The target is a TetR/AcrR family transcriptional regulator from Hyphomicrobiales.

Target sequence: MKSREKSRTFIAKDESEGRIRARNERLILDASVRLFSAKGYDGTTISQIAETAGLPKANVYYYFSTKAAIYERLISEVLQDWDSALRLLDPELDPREALFNYVAGKLEFSRRHGEKSRFFAGELLRGATFLSPRQKRHVQAVTREACEVVQRWVDEGKCNRVDPRYLLIMLWSTTQYFADFAPMAATTLEVPKLRKSDFDEAARQIIAMLGLWPAR

Starting minibinder: MSELEKQLELLESFLSSDSDNDAAEEFMASLYRKMFDFAEENSDDDSPEMQAFRSLLDAVMNDSGDNEVEAAMKALKLFYDLLKKRESDEDDD

Predicted complex (target, then binder):
């Protein structure tokens, strides 16, 4: 008895086409982030992406014209994911709670999507060649909005004085370390691999160490 | 050697290789984009030739290895025939 449906035609123009496209694009992007994070841009080929995704090369070329197009899409995805995390800085919350939510969210990303973080860190280490001027301006705009939230808390006396730009750089550095340099974090904590509890403790330690909390 | 024969040799070579370079990527992406766009632009054409072409493209999209190569080579040959036919039909009008 045959137990599986044959693959769908690529020319179909209905709701199942939209689902097939989204699934295949996701398979390609997931394979690509694994390869790029492990081997870098130059060390990865379309053939390797296709094999890892379980798709024919023609399928990959159908969705993405070049390796660069795939790489740029992944850059955009990471930036969008981190934008979403920044929205956890709710100006209506107590600053300690809002900053904890943000730090915990970033550490959860580091835990579950470490390959995406390492992929982006590798790009930054190579000089951010694939980060366009438009993407840089977008990062600046989103960062400025987050800085305004922090500055409001400082102006209202709800947390100690800090330059919000340096706070954000520190929070990015400390939360992303647990993805980008996970082996060293695990070595330091004397565990073979980081556990969820290690990420939870990192969130508590980072927030406690900020020194932003007014005495008494 | 004809332009078709040159492209068939390149296509077979690049599909059979485990390693791609920028020239191979540009060739493969351009060729497949042209063939897929042609199929899309002619989605209402029910001629036997167009049906065969779409079936070959479906095989290319779903098969790997030697079957992918064979389907791609046949698709390219048929693509050239379809283009020539359309040029002929336009010139006659």
């Amino acid at each position: 008895m045959k137990s599986r449906e044959k693959s769908r035609t690529f020319i179909a123009k209905d709701e199942s086409e939209g689902r097939i496209r989204a699934r295949n694009e996701r398979l390609i992007l997931d394979a690509s982030v694994r390869l790029f994070s492990a081997k870098g841009y130059d060390g990865t080929t379309i053939s390797q992406i296709a094999e890892t995704a379980g798709l024919p090369k023609a399928n990959v070329y159908y969705y993405f014209s070049t390796k660069a197009a795939i790489y740029e899409r992944l850059i955009s995805e990471v930036l969008q994911d981190w934008d979403s995390a920044l929205r956890l800085l709710d100006p209506e919350l107590d600053p300690r709670e809002a900053l904890f939510n943000y730090v915990a969210g970033k550490l959860e990303f580091s835990r579950r999507h470490g390959e995406k973080s390492r992929f982006f860190a590798g790009e930054l280490l190579r000089g951010a060649t694939f980060l366009s001027p438009r993407q840089k301006r977008h990062v600046q705009a989103v960062t400025r909005e987050a800085c305004e939230v922090v500055q409001r808390w400082v102006d209202e006396g709800k947390c100690n004085r800090v330059d919000p730009r340096y706070l954000l750089i520190m929070l990015w550095s400390t939360t992303q370390y647990f993805a980008d340099f996970a082996p060293m974090a695990a070595t330091t904590l004397e565990v073979p691999k980081l556990r969820k509890s290690d990420f939870d403790e990192a969130a508590r330690q980072i927030i406690a160490m900020l020194g932003l909390w007014p005495a008494r | 050697m004809s332009e078709l024969e040159k492209q068939l040799e390149l296509l077979e070579s690049f599909l059979s290789s485990d390693s791609d370079n920028d020239a191979a990527e540009e060739f493969m992406a351009s060729l497949y984009r042209k063939m897929f766009d042609f199929a899309e632009e002619n989605s209402d054409d029910d001629s036997p030739e167009m049906q065969a072409f779409r079936s070959l493209l479906d095989a290319v999209m779903n098969d790997s290895g030697d079957n992918e190569v064979e389907a791609a080579m046949k698709a390219l040959k048929l693509f050239y025939d379809l283009l020539k036919k359309r040029e002929s039909d336009e010139d006659d009008d």

Every structure and every effect on binding described here is a computed prediction, not a measurement.

## Proline in a loop

What does S64->P do to the binder? The design scores about level with the start, which remains the running best. The loop serine only grazes target L55 and P56, while proline rests against P56, with no clear benefit.

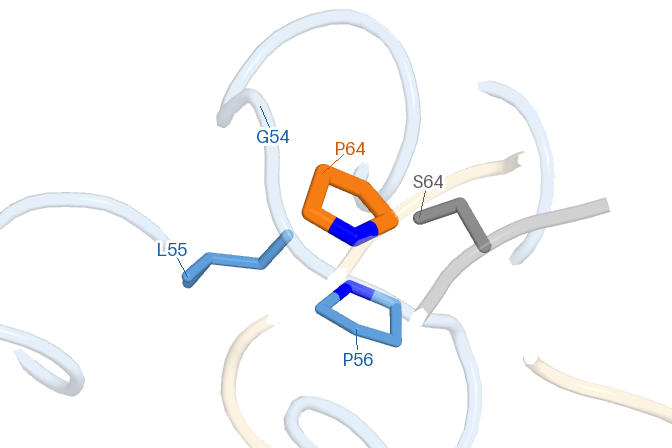
S64->P beside target G54, L55 and P56, with the old side chain gray, the new one orange and target residues blue. Only one of the repeated predictions is pictured each time, with dashes for its possible hydrogen bonds; some don't hold up in repeat predictions, and the text doesn't count them.

## Tryptophan in helix 3

How does M61->W fare? It scores below the starting design and is dropped. Methionine lies against target F10, N59 and Y62, and its backbone hydrogen-bonds to N59. The variant cannot be placed reliably, perhaps because a bulky, rigid ring fits poorly where a flexible chain sat.

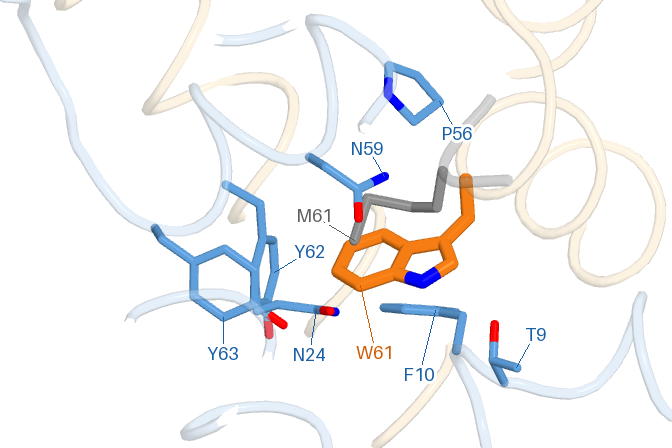
M61->W with target F10, N59 and Y62.

## Two polar mutations in helix 2

What happens with E25->Q/A29->S? The modelled interface improves, making this the running best. Binder Q25 keeps the hydrogen bond to the backbone of target K67, while its packing moves from target I46 to Y61 and T66. Binder S29 retains alanine's contact with target S65 and also meets Y61, hydrogen-bonding to its backbone. Elsewhere, binder D18 gains hydrogen bonds to target T45 and S47. A small hydroxyl seems well suited to reaching the target's backbone, but neither mutation can be credited alone.

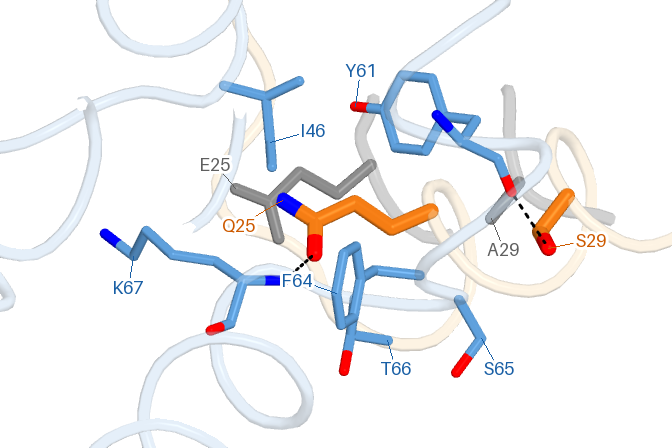
E25->Q/A29->S with target I46, Y61, S65, T66 and K67.

## One side chain shrinks, another grows

Where does D18->S/M28->W land? Far below the running best, so neither mutation is kept. Binder D18 hydrogen-bonds to target T45 and S47 and forms a salt bridge with K57, while binder M28 leans on target Y61. The variant has no dependable binding position. The lost charge, the added bulk or both could be responsible.

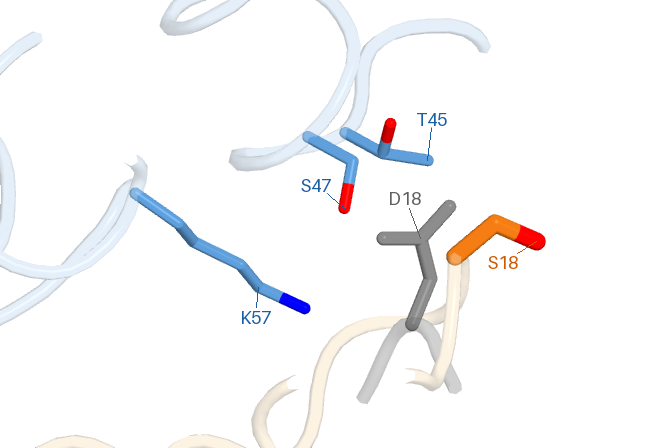
D18->S laid onto the earlier design's pose, near target T45, S47 and K57.

## Leucine and glycine

What about M61->L/S64->G? The modelled interface deteriorates, and the running best stands. Binder M61 contacts target N59 and Y62, whereas leucine reaches only N59 and loses the backbone hydrogen bond. Binder G64 skims target P56. The whole binder also shifts, and its S29 loses its packing against target Y61. Branched leucine may lack methionine's reach, although a more flexible loop could contribute too.

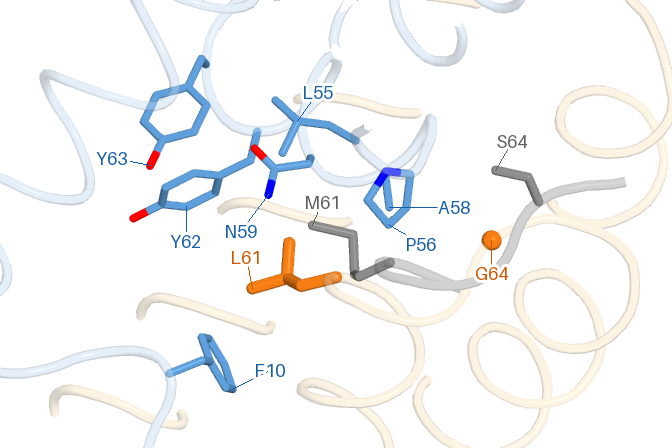
M61->L/S64->G with target P56, N59 and Y62.

## A pair of aromatics

How does the binder respond to N62->Y/E68->F? The design scores far below the running best and is discarded. Binder N62 only brushes target P56, but E68, in binder helix 4, sits against target P56 and K57 and hydrogen-bonds to the backbones of K57 and A58. Phenylalanine's side chain cannot make those bonds. That is only a possible cause, since two residues change and the variant's placement is uncertain.

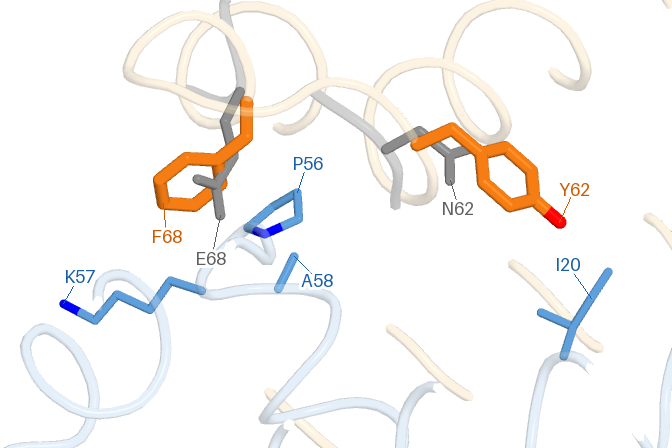
N62->Y/E68->F laid onto the earlier design's pose, near target P56, K57 and A58.

## Proline at position 25

What follows from Q25->P? The modelled interface deteriorates sharply, so glutamine stays. It contacts target Y61 and T66 and hydrogen-bonds to the K67 backbone. With proline, no trustworthy arrangement emerges. Proline has no polar side chain to offer and may also distort helix 2.

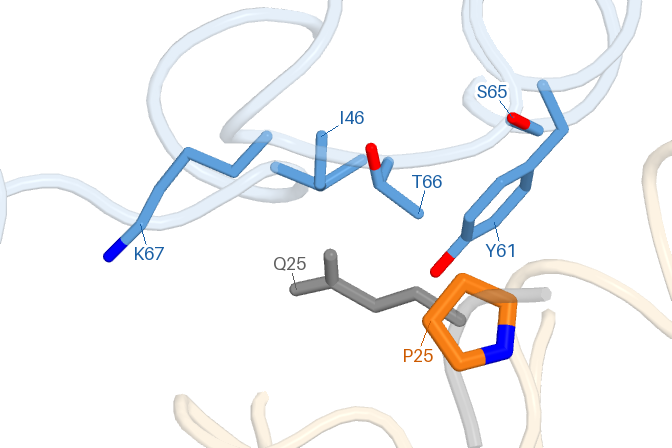
Q25->P with target Y61, T66 and K67.

## Aspartate at position 29

And S29->D? This design scores far below the running best, which keeps its serine. That small side chain nestles against target Y61 and S65, with a hydrogen bond to the Y61 backbone. The aspartate variant cannot be positioned with confidence. Plausibly, a larger, negative group is unwelcome so close to backbone carbonyls.

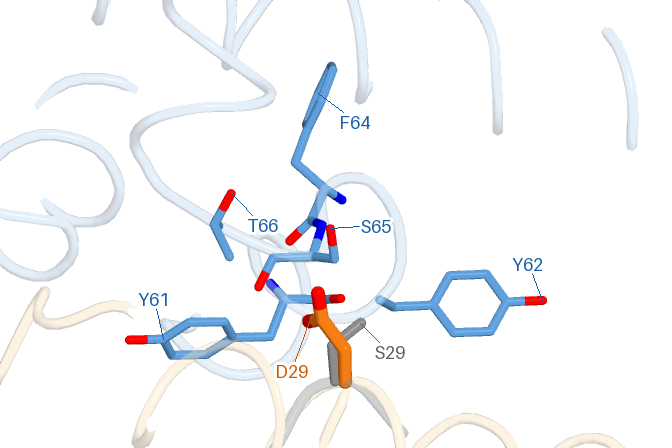
S29->D laid onto the earlier design's pose, near target Y61 and S65.

## Proline at position 22

What does D22->P bring? The modelled interface improves greatly, and the design becomes the running best. Aspartate presses against target T66, while proline hardly reaches it. Binder L15 gains contact with target K57, and binder R33 gains a hydrogen bond to the backbone of target Y63. Meanwhile, binder D18 loses its salt bridge to target K57, and binder E68 its bond to target A58.

These trades do not clearly explain so large a gain. Proline may steady the beginning of helix 2, where it is generally better tolerated than farther in, as at position 25.

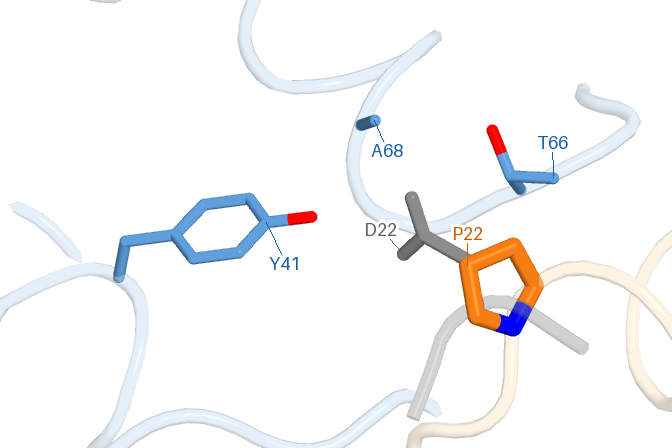
D22->P with target Y41, T66 and A68.

## Methionine at position 36

How does F36->M compare? It scores above the running best and takes its place. Phenylalanine touches target F10 and Y62, while methionine keeps only Y62. Packing is also lost between binder L15 and target K57, and between binder M61 and target N59. A flexible chain may settle more comfortably against Y62, but the contacts alone do not account for the gain.

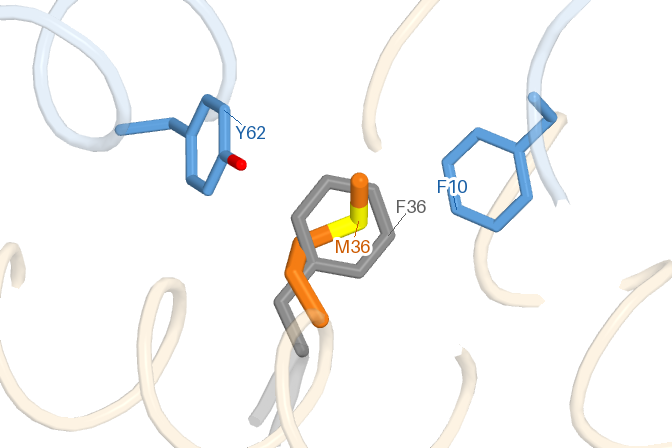
F36->M with target F10 and Y62.

## Valine with the loop proline

What comes of F14->V/S64->P? The modelled interface is about as good as before, and neither mutation is adopted. Binder F14 has no consistent target contact, and valine only skims target Y61. Binder P64 again rests on target P56, and binder E68 gains contact with target K57. Both mutated positions appear peripheral.

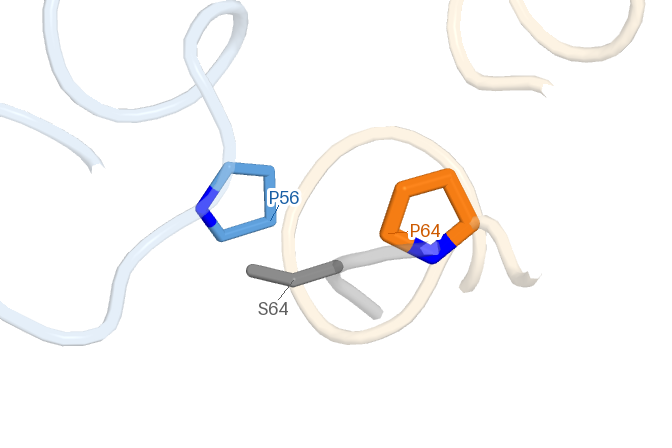
S64->P beside target P56, with the old binder laid onto the new pose.

## Threonine in helix 3

What is the effect of N62->T? The design roughly ties with the running best, so asparagine remains. Faint contacts with target P56 and N59 give way to packing against target S7, a trade that appears to matter little.

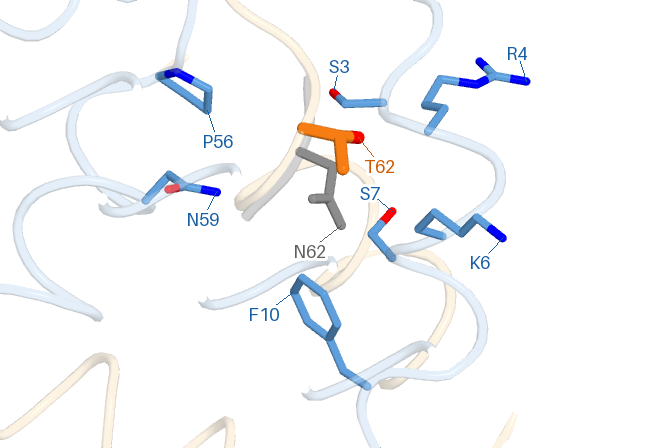
N62->T with target S7, P56 and N59.

## Glutamate and glycine

How does Q25->E/E68->G turn out? It scores far below the running best and is set aside. Binder Q25 engages target Y61, T66 and K67, while binder E68 lies against target P56. The variant yields no reliable complex. Glutamate at 25 was compatible with the starting interface, so suspicion falls partly on glycine, which removes a side chain and can loosen a helix. The two effects cannot be separated here.

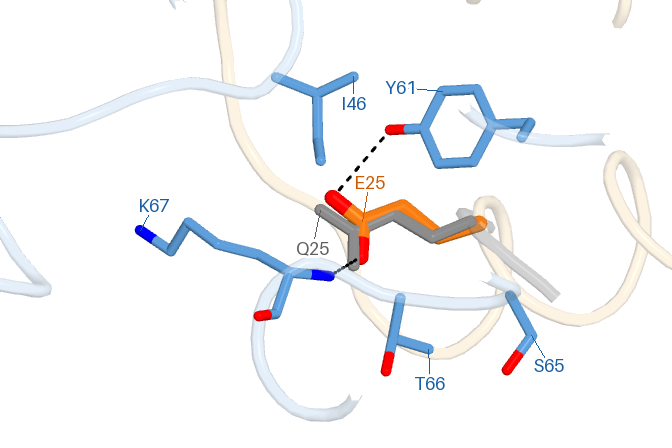
Q25->E with target Y61, T66 and K67.

## Two glutamines

Where does N62->Q/E68->Q lead? The modelled interface deteriorates, leaving the running best in place. Binder Q62 meets target S7 and F10 instead of brushing P56 and N59. Binder Q68 keeps its contact with target P56 and hydrogen-bonds to the K57 backbone. Further contacts appear, including a salt bridge from binder D18 to target K57, so the contacts offer no clear reason for the decline.

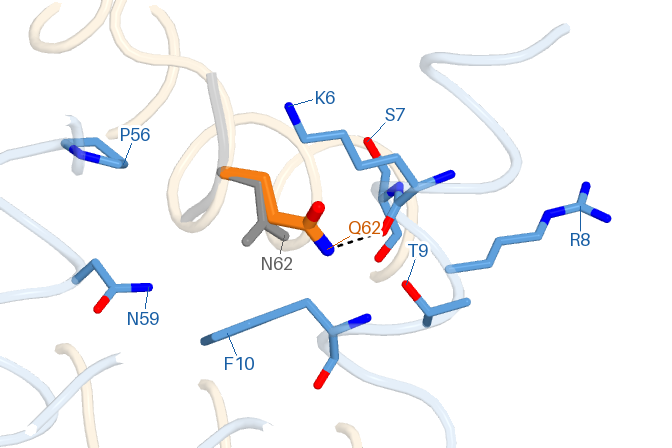
N62->Q with target S7, F10, P56 and N59.

## Alanine and tyrosine

What does D63->A/E68->Y do? The design scores far below the running best and is not carried forward. Binder position 63 stays at the fringe of target P56, while Y68 spreads across target P56 and A58. Binder S17 and D18 also gain interactions with target K57. None of this explains the drop, though losing two negative charges near that lysine might contribute.

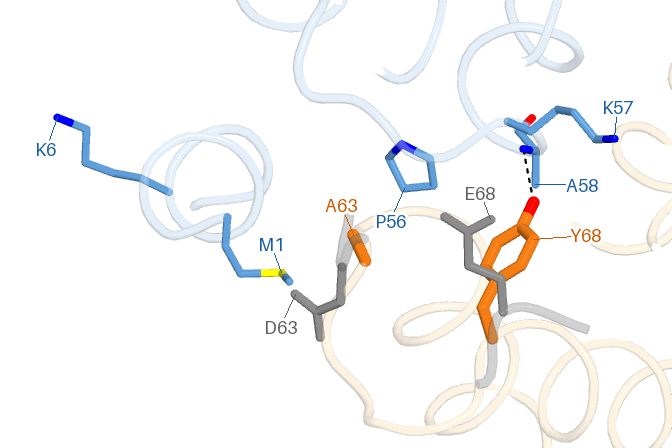
D63->A/E68->Y with target P56, K57 and A58.

## Threonine in a loop

How does D63->T perform? It scores on a par with the running best, which is retained. Both side chains only graze target P56. The charge at binder position 63 therefore seems dispensable, which hints, without proving it, that E68->Y was the costlier mutation in the previous design.

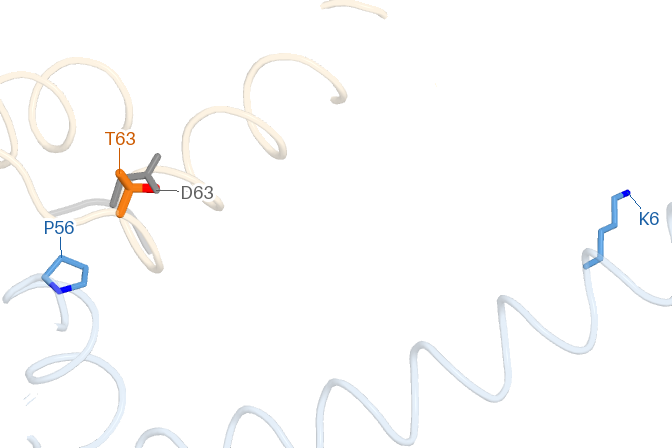
D63->T with target K6 and P56.

## What this target wants

The overall best design carries D22->P/E25->Q/A29->S/F36->M. It scores far above the start, and its interface is predicted with confidence.

Final sequence: MSELEKQLELLESFLSSDSDNPAAQEFMSSLYRKMMDFAEENSDDDSPEMQAFRSLLDAVMNDSGDNEVEAAMKALKLFYDLLKKRESDEDDD

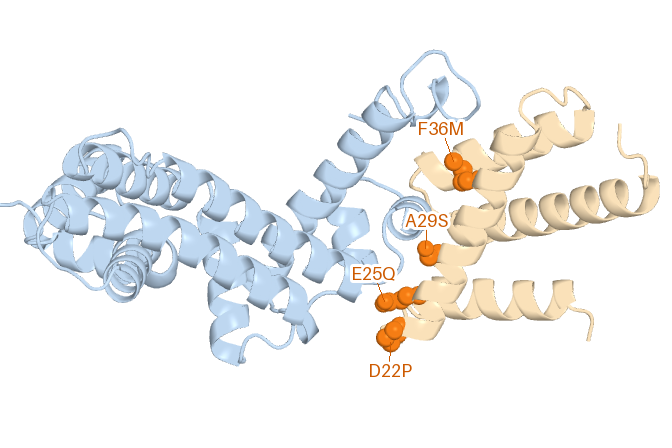
The final complex, with the target pale blue, the binder pale orange and the side chains that differ from the start as orange spheres.

The predictions favor a binder whose helix 2 fits closely along the target stretch from Y61 to K67. Neutral, polar Q25 and small S29, favored as a pair, hydrogen-bond to the target's backbone, as does the binder's long R33. Binder M28 and Y32 cover target Y61, while flexible methionines at 36 and 61 meet target Y62. Proline is favored at binder position 22, perhaps for its effect on the helix. Around this core, the predictions support keeping binder D18 as a hydrogen-bonding partner for target T45 and S47, and binder E68 beside target P56.

They disfavor proline at binder position 25, aspartate at 29 and tryptophan at 61. Designs that replace D18, M28 or E68 also score below the running best, although each carries two mutations. Binder positions 62 to 64 tolerate some modest substitutions without benefit, and extra contacts alone are a poor guide to better predicted binding.